# Designing a nanobody against a nucleotidyl transferase domain protein

The target is a polymerase nucleotidyl transferase domain-containing protein from Actinomycetes.

Target sequence: MPSVVSLDHEAISRVAERHGVAELSLFGSAAAGTSHHNSDVDSLVDFLPDRPDPLEDFCALRDDLSRILERDVDLVVKRAIRNPYFRDSALAQAEVVYVADV

Starting nanobody, numbered sequentially along the chain: EVQLVESGGGLVQPGGSLTLSCAASGFTLSGLTTAWYRQAPGKKRELVAGIREDDSTYYMDSVKGRFTISRDNAKNSVYLQMNSLRAEDTAVYYCATAYHGDYNGGVVWGQGTLVTVSS

In silico complex, binder last:
């Protein structure tokens, strides 16, 4: 059997572009084989500068990603991380899934 | 418990000024994007002003030059100074922040404070 779950990179790219994402990464366990109701899908995001409504971008991206991945998504703005243990762990695990094109 | 509490709303004459406060409890506002939104009766909620993680600020066009957002980390609060108020600024004002406490993403909303600009 092919992998149980594959990322819909086209859908992820569309919502990331719509909401002005500069870079999006996933970390934590997206182990599709353990549960379909997975609240441990964690995402790191950087937004492009000068967004007109960055809180709306945040909320909409989180909701769209949750819909695409069919899981709860904990969305974290990379530059807002203050806890050094969490930052080191998240950065070490992060896999980039979208980078904005120029 | 994580909360945002707005205060400072009231009745003011056109051309007048008010300062709104947004105080956080249960978490620290420093380094978080925090914004003010407003909703007039029968209208959609709209952005007013925000302050980003790096303290840069942004405003909707109709309030630029009249409103100023600021953050006071010692008081764990964000403020909206509203000058040259107009009747169309009448609304319930809400503050909101993207809270990332022990890595649970989400937006925290305040309960709102009413601003009425009327003769």
């Amino acid at each position: 059997m092919p992998s149980v779950v594959s990322l819909d990179h086209e859908a992820i790219s569309r919502v990331a572009e719509r909401h002005g994402v500069a870079e999006l990464s996933l970390f934590g366990s997206a182990a599709a084989g353990t549960s379909h109701h997975n609240s441990d899908v964690d995402s790191l995001v950087d937004f492009l500068p000068d967004r007109p409504d960055p809180l709306e971008d945040f909320c909409a991206l989180r909701d769209d990603l949750s819909r695409i991945l069919e899981r709860d998504v904990d969305l974290v703005v990379k530059r807002a991380i203050r806890n050094p243990y969490f930052r080191d762990s998240a950065l070490a695990q992060a896999e980039v899934v979208y980078v904005a094109d120029v | 418990e994580v909360q945002l509490v707005e205060s400072g709303g009231g009745l003011v004459q056109p051309g007048g000024s008010l300062t709104l406060s947004c105080a956080a409890s249960g978490f620290t506002l420093s380094g978080l994007t925090t914004a003010w939104y407003r909703q007039a009766p029968g209208k959609k909620r709209e952005l007013v002003a925000g302050i980003r993680e790096d303290d840069s600020t942004y405003y909707m066009d109709s309030v630029k030059g009249r409103f100023t957002i600021s953050r006071d980390n010692a008081k764990n609060s964000v403020y909206l100074q509203m000058n040259s108020l107009r009747a169309e600024d009448t609304a319930v004002y809400y503050c909101a922040t993207a809270y990332h406490g022990d890595y649970n993403g989400g937006v925290v909303w305040g309960q709102g404070t009413l601003v009425t600009v009327s003769s």

Every structure and binding outcome here is predicted, and none is measured.

## Side chains of CDR3 and CDR2

Problem: Does A98L improve the modelled fit to the target?

Solution: Yes, predicted binding improves, and this variant becomes the running best. In CDR3, alanine touches only target F58, while leucine also reaches target L55 and V77, probably filling a hydrophobic hollow. Binder L32 also gains contact with target R82, and binder V107 with target L55.

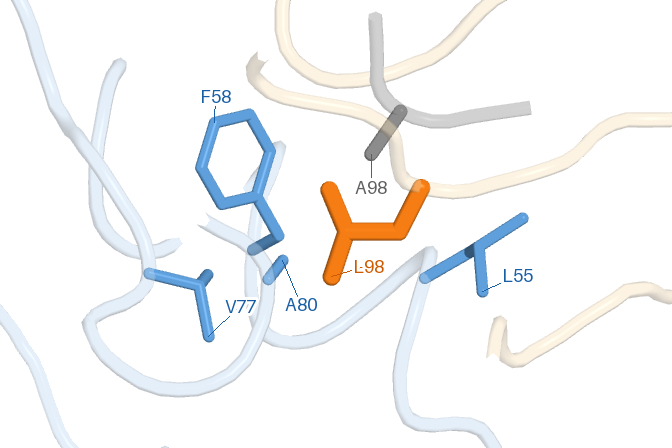
A98L, with the old side chain gray, the new one orange, and target L55, F58, V77 and A80 blue. Each close-up shows one of several predicted models, with close polar atoms joined by dashes; the text counts only contacts that most of the models share.

Problem: True or false: E53D strengthens predicted binding.

Solution: False; predicted binding is essentially unchanged, so glutamate stays. This CDR2 residue goes from grazing target R79 to forming a salt bridge with it. The cost of shedding water may offset the attraction.

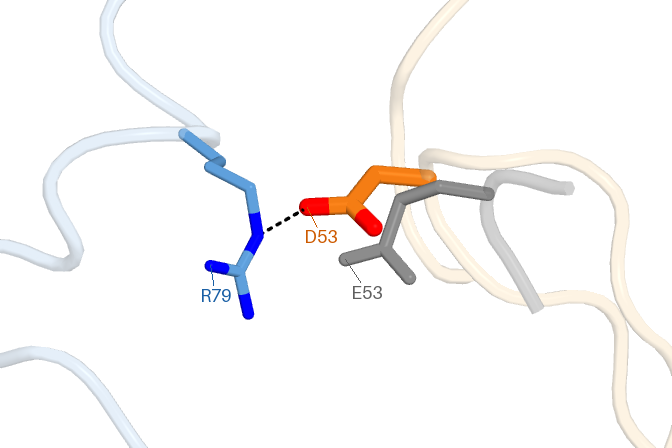
E53D beside target R79.

Problem: Would the nanobody be expected to bind better or worse after Y58M and L98W?

Solution: Far worse, apparently, and both are dropped. Before, Y58 in CDR2 rests on target P52 and P54, and binder L98 on target L55, F58 and V77. Afterwards the nanobody cannot be placed reliably. Tryptophan may be too bulky, or methionine a poor substitute for the ring; this variant cannot tell which.

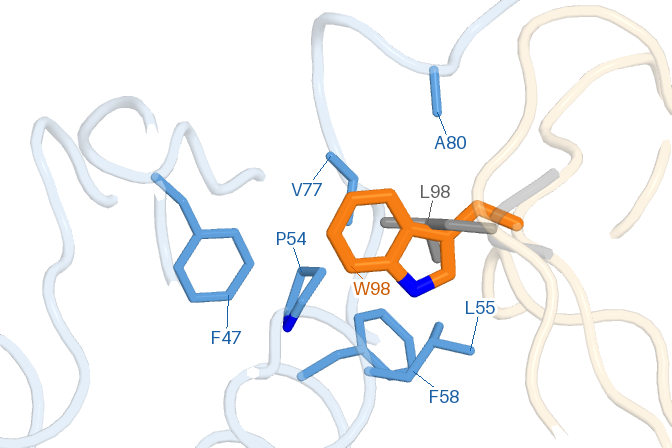
L98W with target F47, P54, L55, F58, V77 and A80.

## CDR3 along the target's helix and strand

Problem: Would the N104S variant outcompete the running best for the target?

Solution: Plausibly not; they are predicted to be evenly matched, and serine is not kept. In CDR3, asparagine only brushes target D74, and serine only brushes target D74 and V76. Elsewhere, binder D102 meets target N83 while binder V107 leaves target F58.

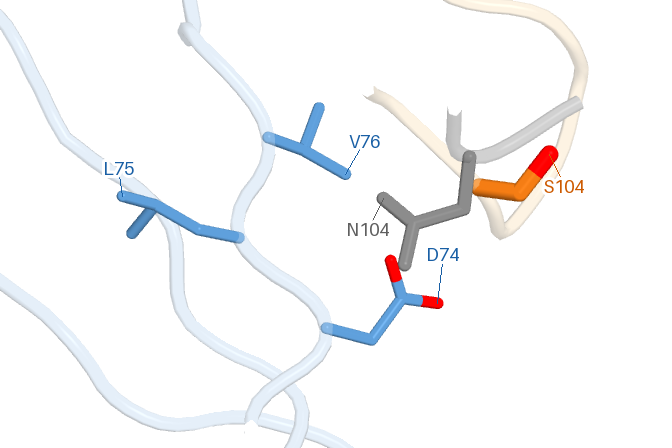
N104S near target D74, L75 and V76.

Problem: Could you help me understand how Y58L and V107L affect recognition of the target?

Solution: Predicted recognition suffers, so neither is kept. Leucine at binder position 58 holds target P54 but loses P52. At position 107 in CDR3, it holds target L55 and F58 but loses C59. Aromatic rings stack well on prolines, which may favor tyrosine, though either mutation could be responsible.

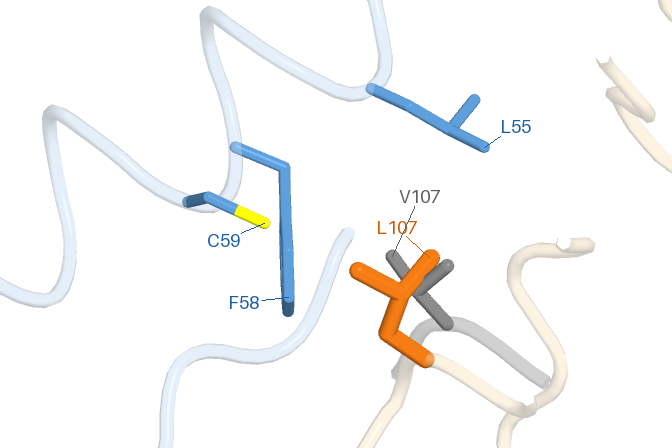
V107L with target L55, F58 and C59.

Problem: Assuming a variant with L98P and N104D were built, would it beat the running best?

Solution: Probably not; it is predicted to fall short and is set aside. Proline keeps target L55 and F58 but misses V77, while aspartate loses the faint contact with target D74. Binder S30 and H100 lose hydrogen bonds too. A poorly filled hollow, a constrained backbone or repulsion between aspartates could each contribute.

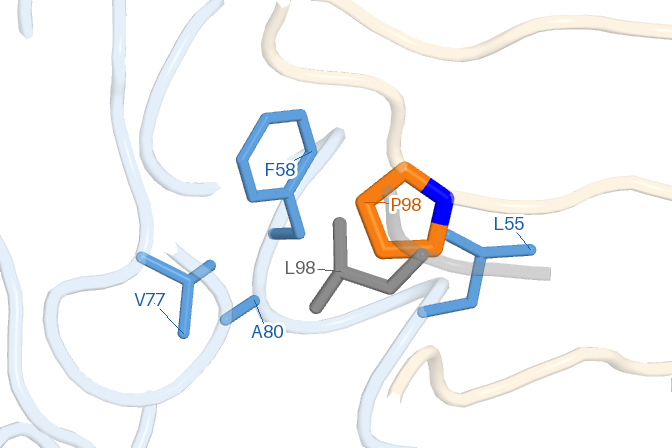
L98P with target L55, F58, V77 and A80.

Problem: Do N104K and G106A improve modelled complementarity at the interface?

Solution: Yes, predicted binding improves, and both join the running best. Where asparagine grazes target D74, lysine lies against it and forms a salt bridge. Alanine, like glycine, hardly reaches target F58, but may steady CDR3. Between them, binder G105 gains a backbone-to-backbone hydrogen bond with target L75, although some packing is lost elsewhere, including binder L98 on target V77. Neither mutation can be credited alone.

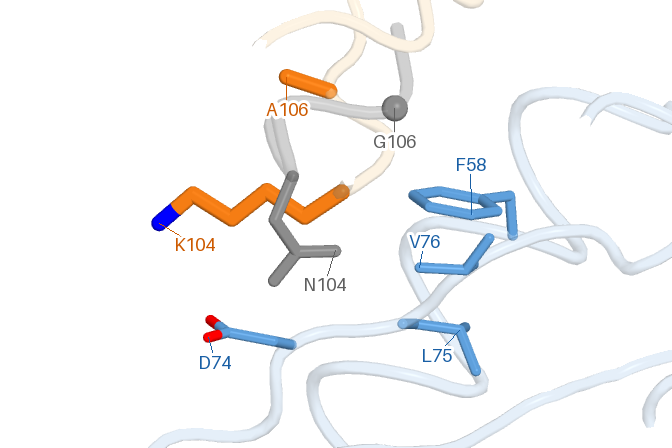
N104K and G106A with target F58, D74, L75 and V76.

## Around target L55

Problem: True or false: T33R strengthens predicted binding to the target.

Solution: False; predicted binding gets much weaker, and threonine stays. Both side chains at this CDR1 position touch target P54 and L55. With arginine, however, binder R52 loses its contact with target D50 and its hydrogen bond to the backbone of target R51, and binder Y58 leaves target P52. The long, charged side chain probably disturbs its CDR2 neighbours.

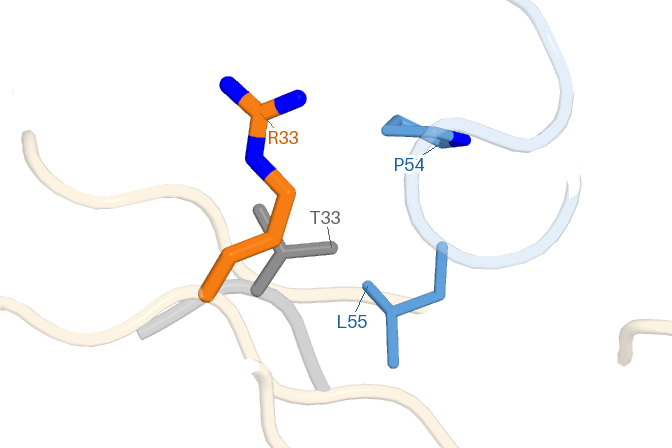
T33R beside target P54 and L55.

Problem: Would predicted binding be better or worse after A96F?

Solution: Much worse, by the prediction, so alanine stays. At the base of CDR3, alanine scarcely meets target L55. Phenylalanine presses against it, and the whole nanobody shifts. New contacts appear, but binder T33 leaves target L55, binder Y58 leaves target P54, and binder R52 loses its hydrogen bond. The original arrangement seems to have no room for a ring here.

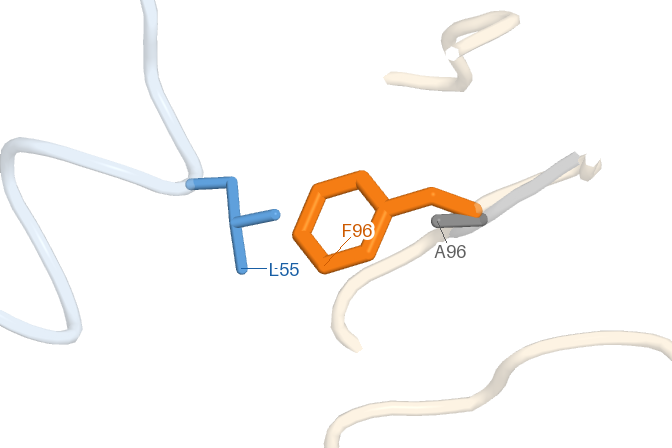
A96F near target L55, with the old binder laid onto the new pose.

## The charged residues and the hydrophobic patch

Problem: Would the K104I variant outcompete the running best?

Solution: Plausibly not; predicted binding is about equal, and lysine stays. Isoleucine still lies against target D74 but cannot form the salt bridge. That bridge therefore looks dispensable, which cautions against attributing the earlier paired gain to charge.

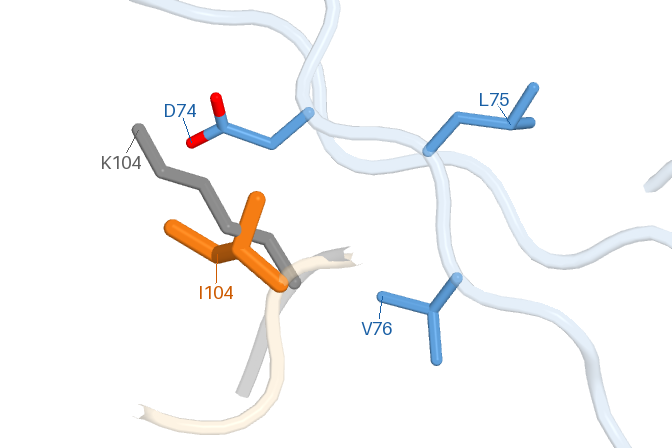
K104I near target D74, L75 and V76.

Problem: I wonder, what does R52Y do to recognition of the target?

Solution: Predicted recognition looks essentially the same, so arginine remains. In CDR2, arginine touches target D50 and hydrogen-bonds to the backbone of target R51. Tyrosine instead bonds to the backbone of target P52 and takes over target P54 from binder Y58. One hold on this loop seems to replace another.

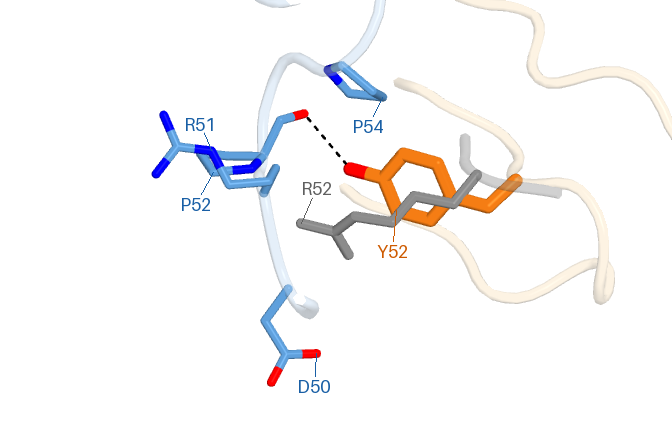
R52Y with target D50, R51, P52 and P54.

Problem: Assuming the L98F variant were built, would it beat the running best?

Solution: Probably not; it is predicted to fall far short, and leucine stays. Leucine sits against target L55 and F58, whereas phenylalanine contacts target F58, V77 and A80 and gives up L55. Further contacts, including a hydrogen bond from binder D102 to target N83, do not compensate. Shape appears to matter more here than hydrophobic bulk.

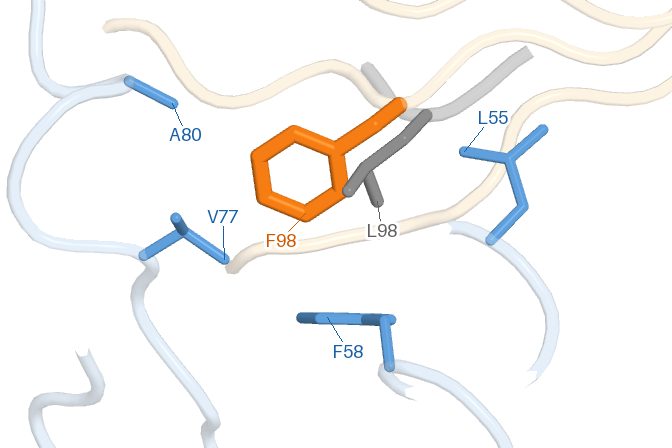
L98F with target L55, F58, V77 and A80.

## The target's strand and the surrounding surface

Problem: Does G105S improve modelled complementarity with the target?

Solution: Yes, predicted binding improves, and serine enters the running best. It preserves glycine's backbone hydrogen bond with target L75, adds a hydrogen bond to the backbone of target V77, and nestles against target F58. A small polar side chain seems well suited to this strand edge. Meanwhile, binder H100 gives up its own bond to target V77 and its contact with target V76, and binder E53 gains a salt bridge with target R79.

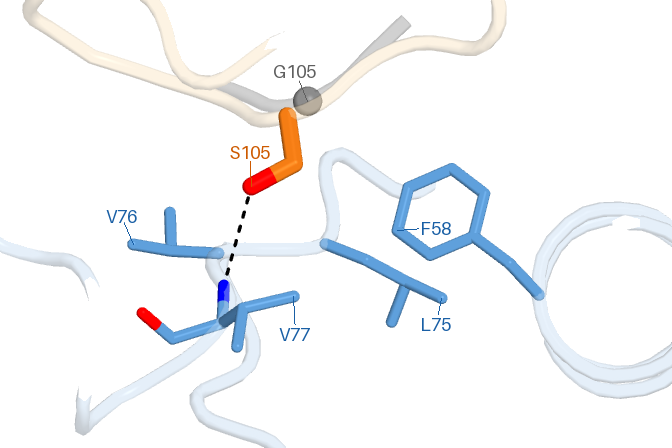
G105S with target F58, L75, V76 and V77.

Problem: True or false: R52N and V107M together strengthen predicted binding.

Solution: False; predicted binding weakens, and both are dropped. Asparagine loses arginine's hold on target D50 and R51 and only skims target P54, which binder T33 also leaves. Methionine touches target L55 and C59, as valine does. The contacts suggest that asparagine is too short, but methionine cannot be cleared.

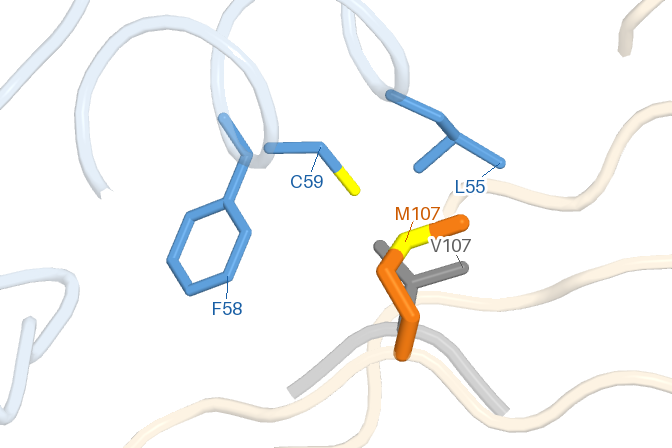
V107M with target L55, F58 and C59.

Problem: Would the nanobody be expected to bind better or worse after S105N?

Solution: Worse, the prediction suggests, so serine stays. Asparagine makes the same contacts with target F58, L75 and V77, while binder T33 loses target P54. The local contacts do not explain the decline, though the extra bulk may nudge the interface.

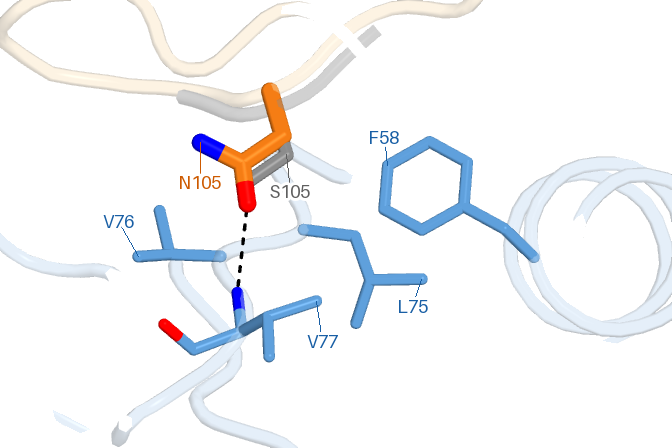
S105N with target F58, L75, V76 and V77.

Problem: Would the K104Y variant outcompete the running best for the target?

Solution: Plausibly not; they look evenly matched in the prediction, and lysine remains. Tyrosine abandons the packing and salt bridge with target D74 and merely brushes target L75 and V76. Again, this position seems tolerant of very different side chains.

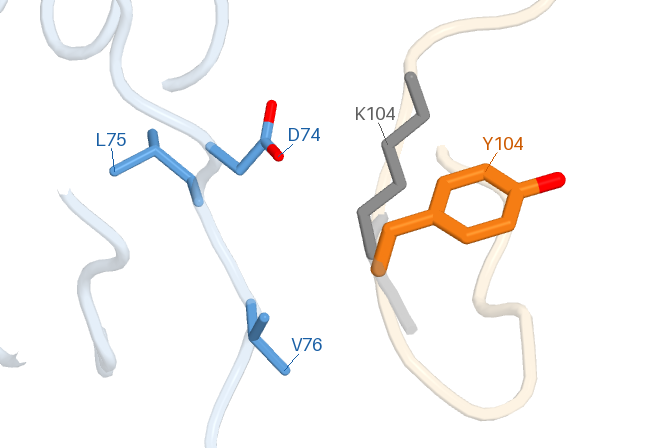
K104Y near target D74, L75 and V76.

Problem: Could you help me understand the effect of A106P on recognition?

Solution: Predicted recognition suffers badly, and alanine stays. Proline makes fuller contact with target F58 than alanine does, but neighbouring binder S105 loses that residue and its hydrogen bonds to target L75 and V77. Proline's ring probably bends CDR3 out of line with the strand, and new contacts from binder S30 and H100 do not make up for it.

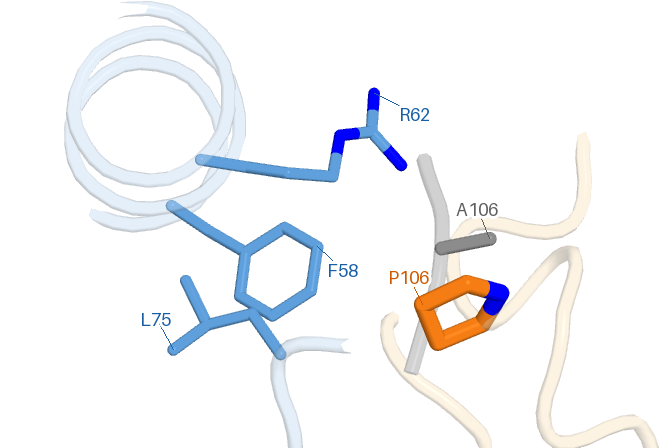
A106P with target F58, R62 and L75.

Problem: Assuming the S105L variant were built, would it beat the running best?

Solution: Probably not; predicted binding is far weaker, so serine is retained. Leucine makes no stable contact, forfeiting the hydrogen bonds to target L75 and V77 and the packing on target F58. Binder T33, R52 and E53 lose contacts as well. A bulky nonpolar side chain probably cannot fit where the backbones meet.

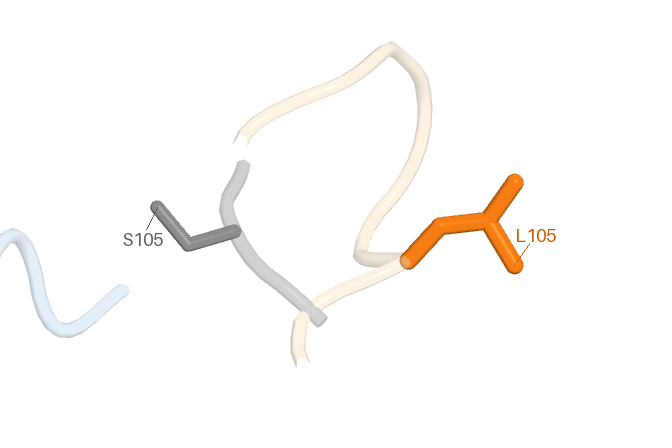
S105L, with the old binder laid onto the new pose and no target residue close enough to draw.

## What this target wants from a binder

The overall best design carries A98L, N104K, G105S and G106A. It is predicted to bind far better than the start, with a confidently modelled interface.

Final sequence: EVQLVESGGGLVQPGGSLTLSCAASGFTLSGLTTAWYRQAPGKKRELVAGIREDDSTYYMDSVKGRFTISRDNAKNSVYLQMNSLRAEDTAVYYCATLYHGDYKSAVVWGQGTLVTVSS

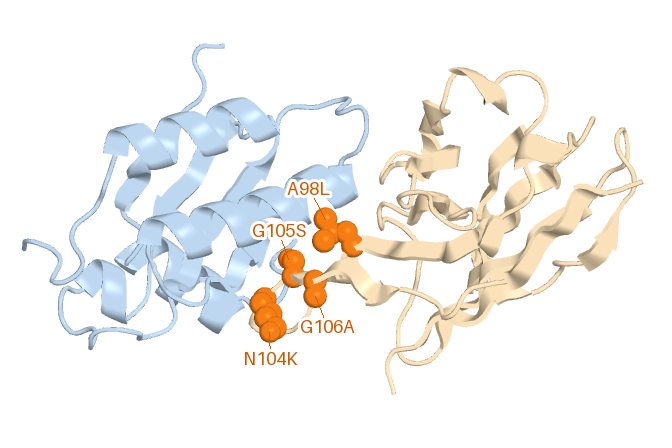
The final complex, with the target pale blue, the binder pale orange, and side chains that differ from the start as orange spheres.

The predictions favor moderately sized side chains around target L55 and F58. Leucine is the best residue tried at binder position 98, supported by binder T33 on target P54 and L55 and binder V107 on target L55 and C59.

Along the target's strand, they favor serine at binder position 105, small enough for backbone pairing with target L75 and able to hydrogen-bond to target V77, with alanine next to it at 106. Binder K104 pairs with target D74, though isoleucine and tyrosine fare about as well.

On the target's loop, they favor keeping the ring of binder Y58 against target P52 and P54, although it is only ever replaced alongside another mutation. Binder position 52 accepts arginine or tyrosine, both long hydrogen-bond donors. The modelled interface also includes binder E53 on target R79 and several untested positions: binder Y37 and L47 on target D53, binder H100 on target V77 and A80, and binder Y103 on target F86.

In the binder, the predictions disfavor aromatic bulk at 96 and 98, arginine at 33, larger replacements for serine at 105, and proline at 106. An added contact is a poor trade when it displaces the hydrogen bonds and packing already in place.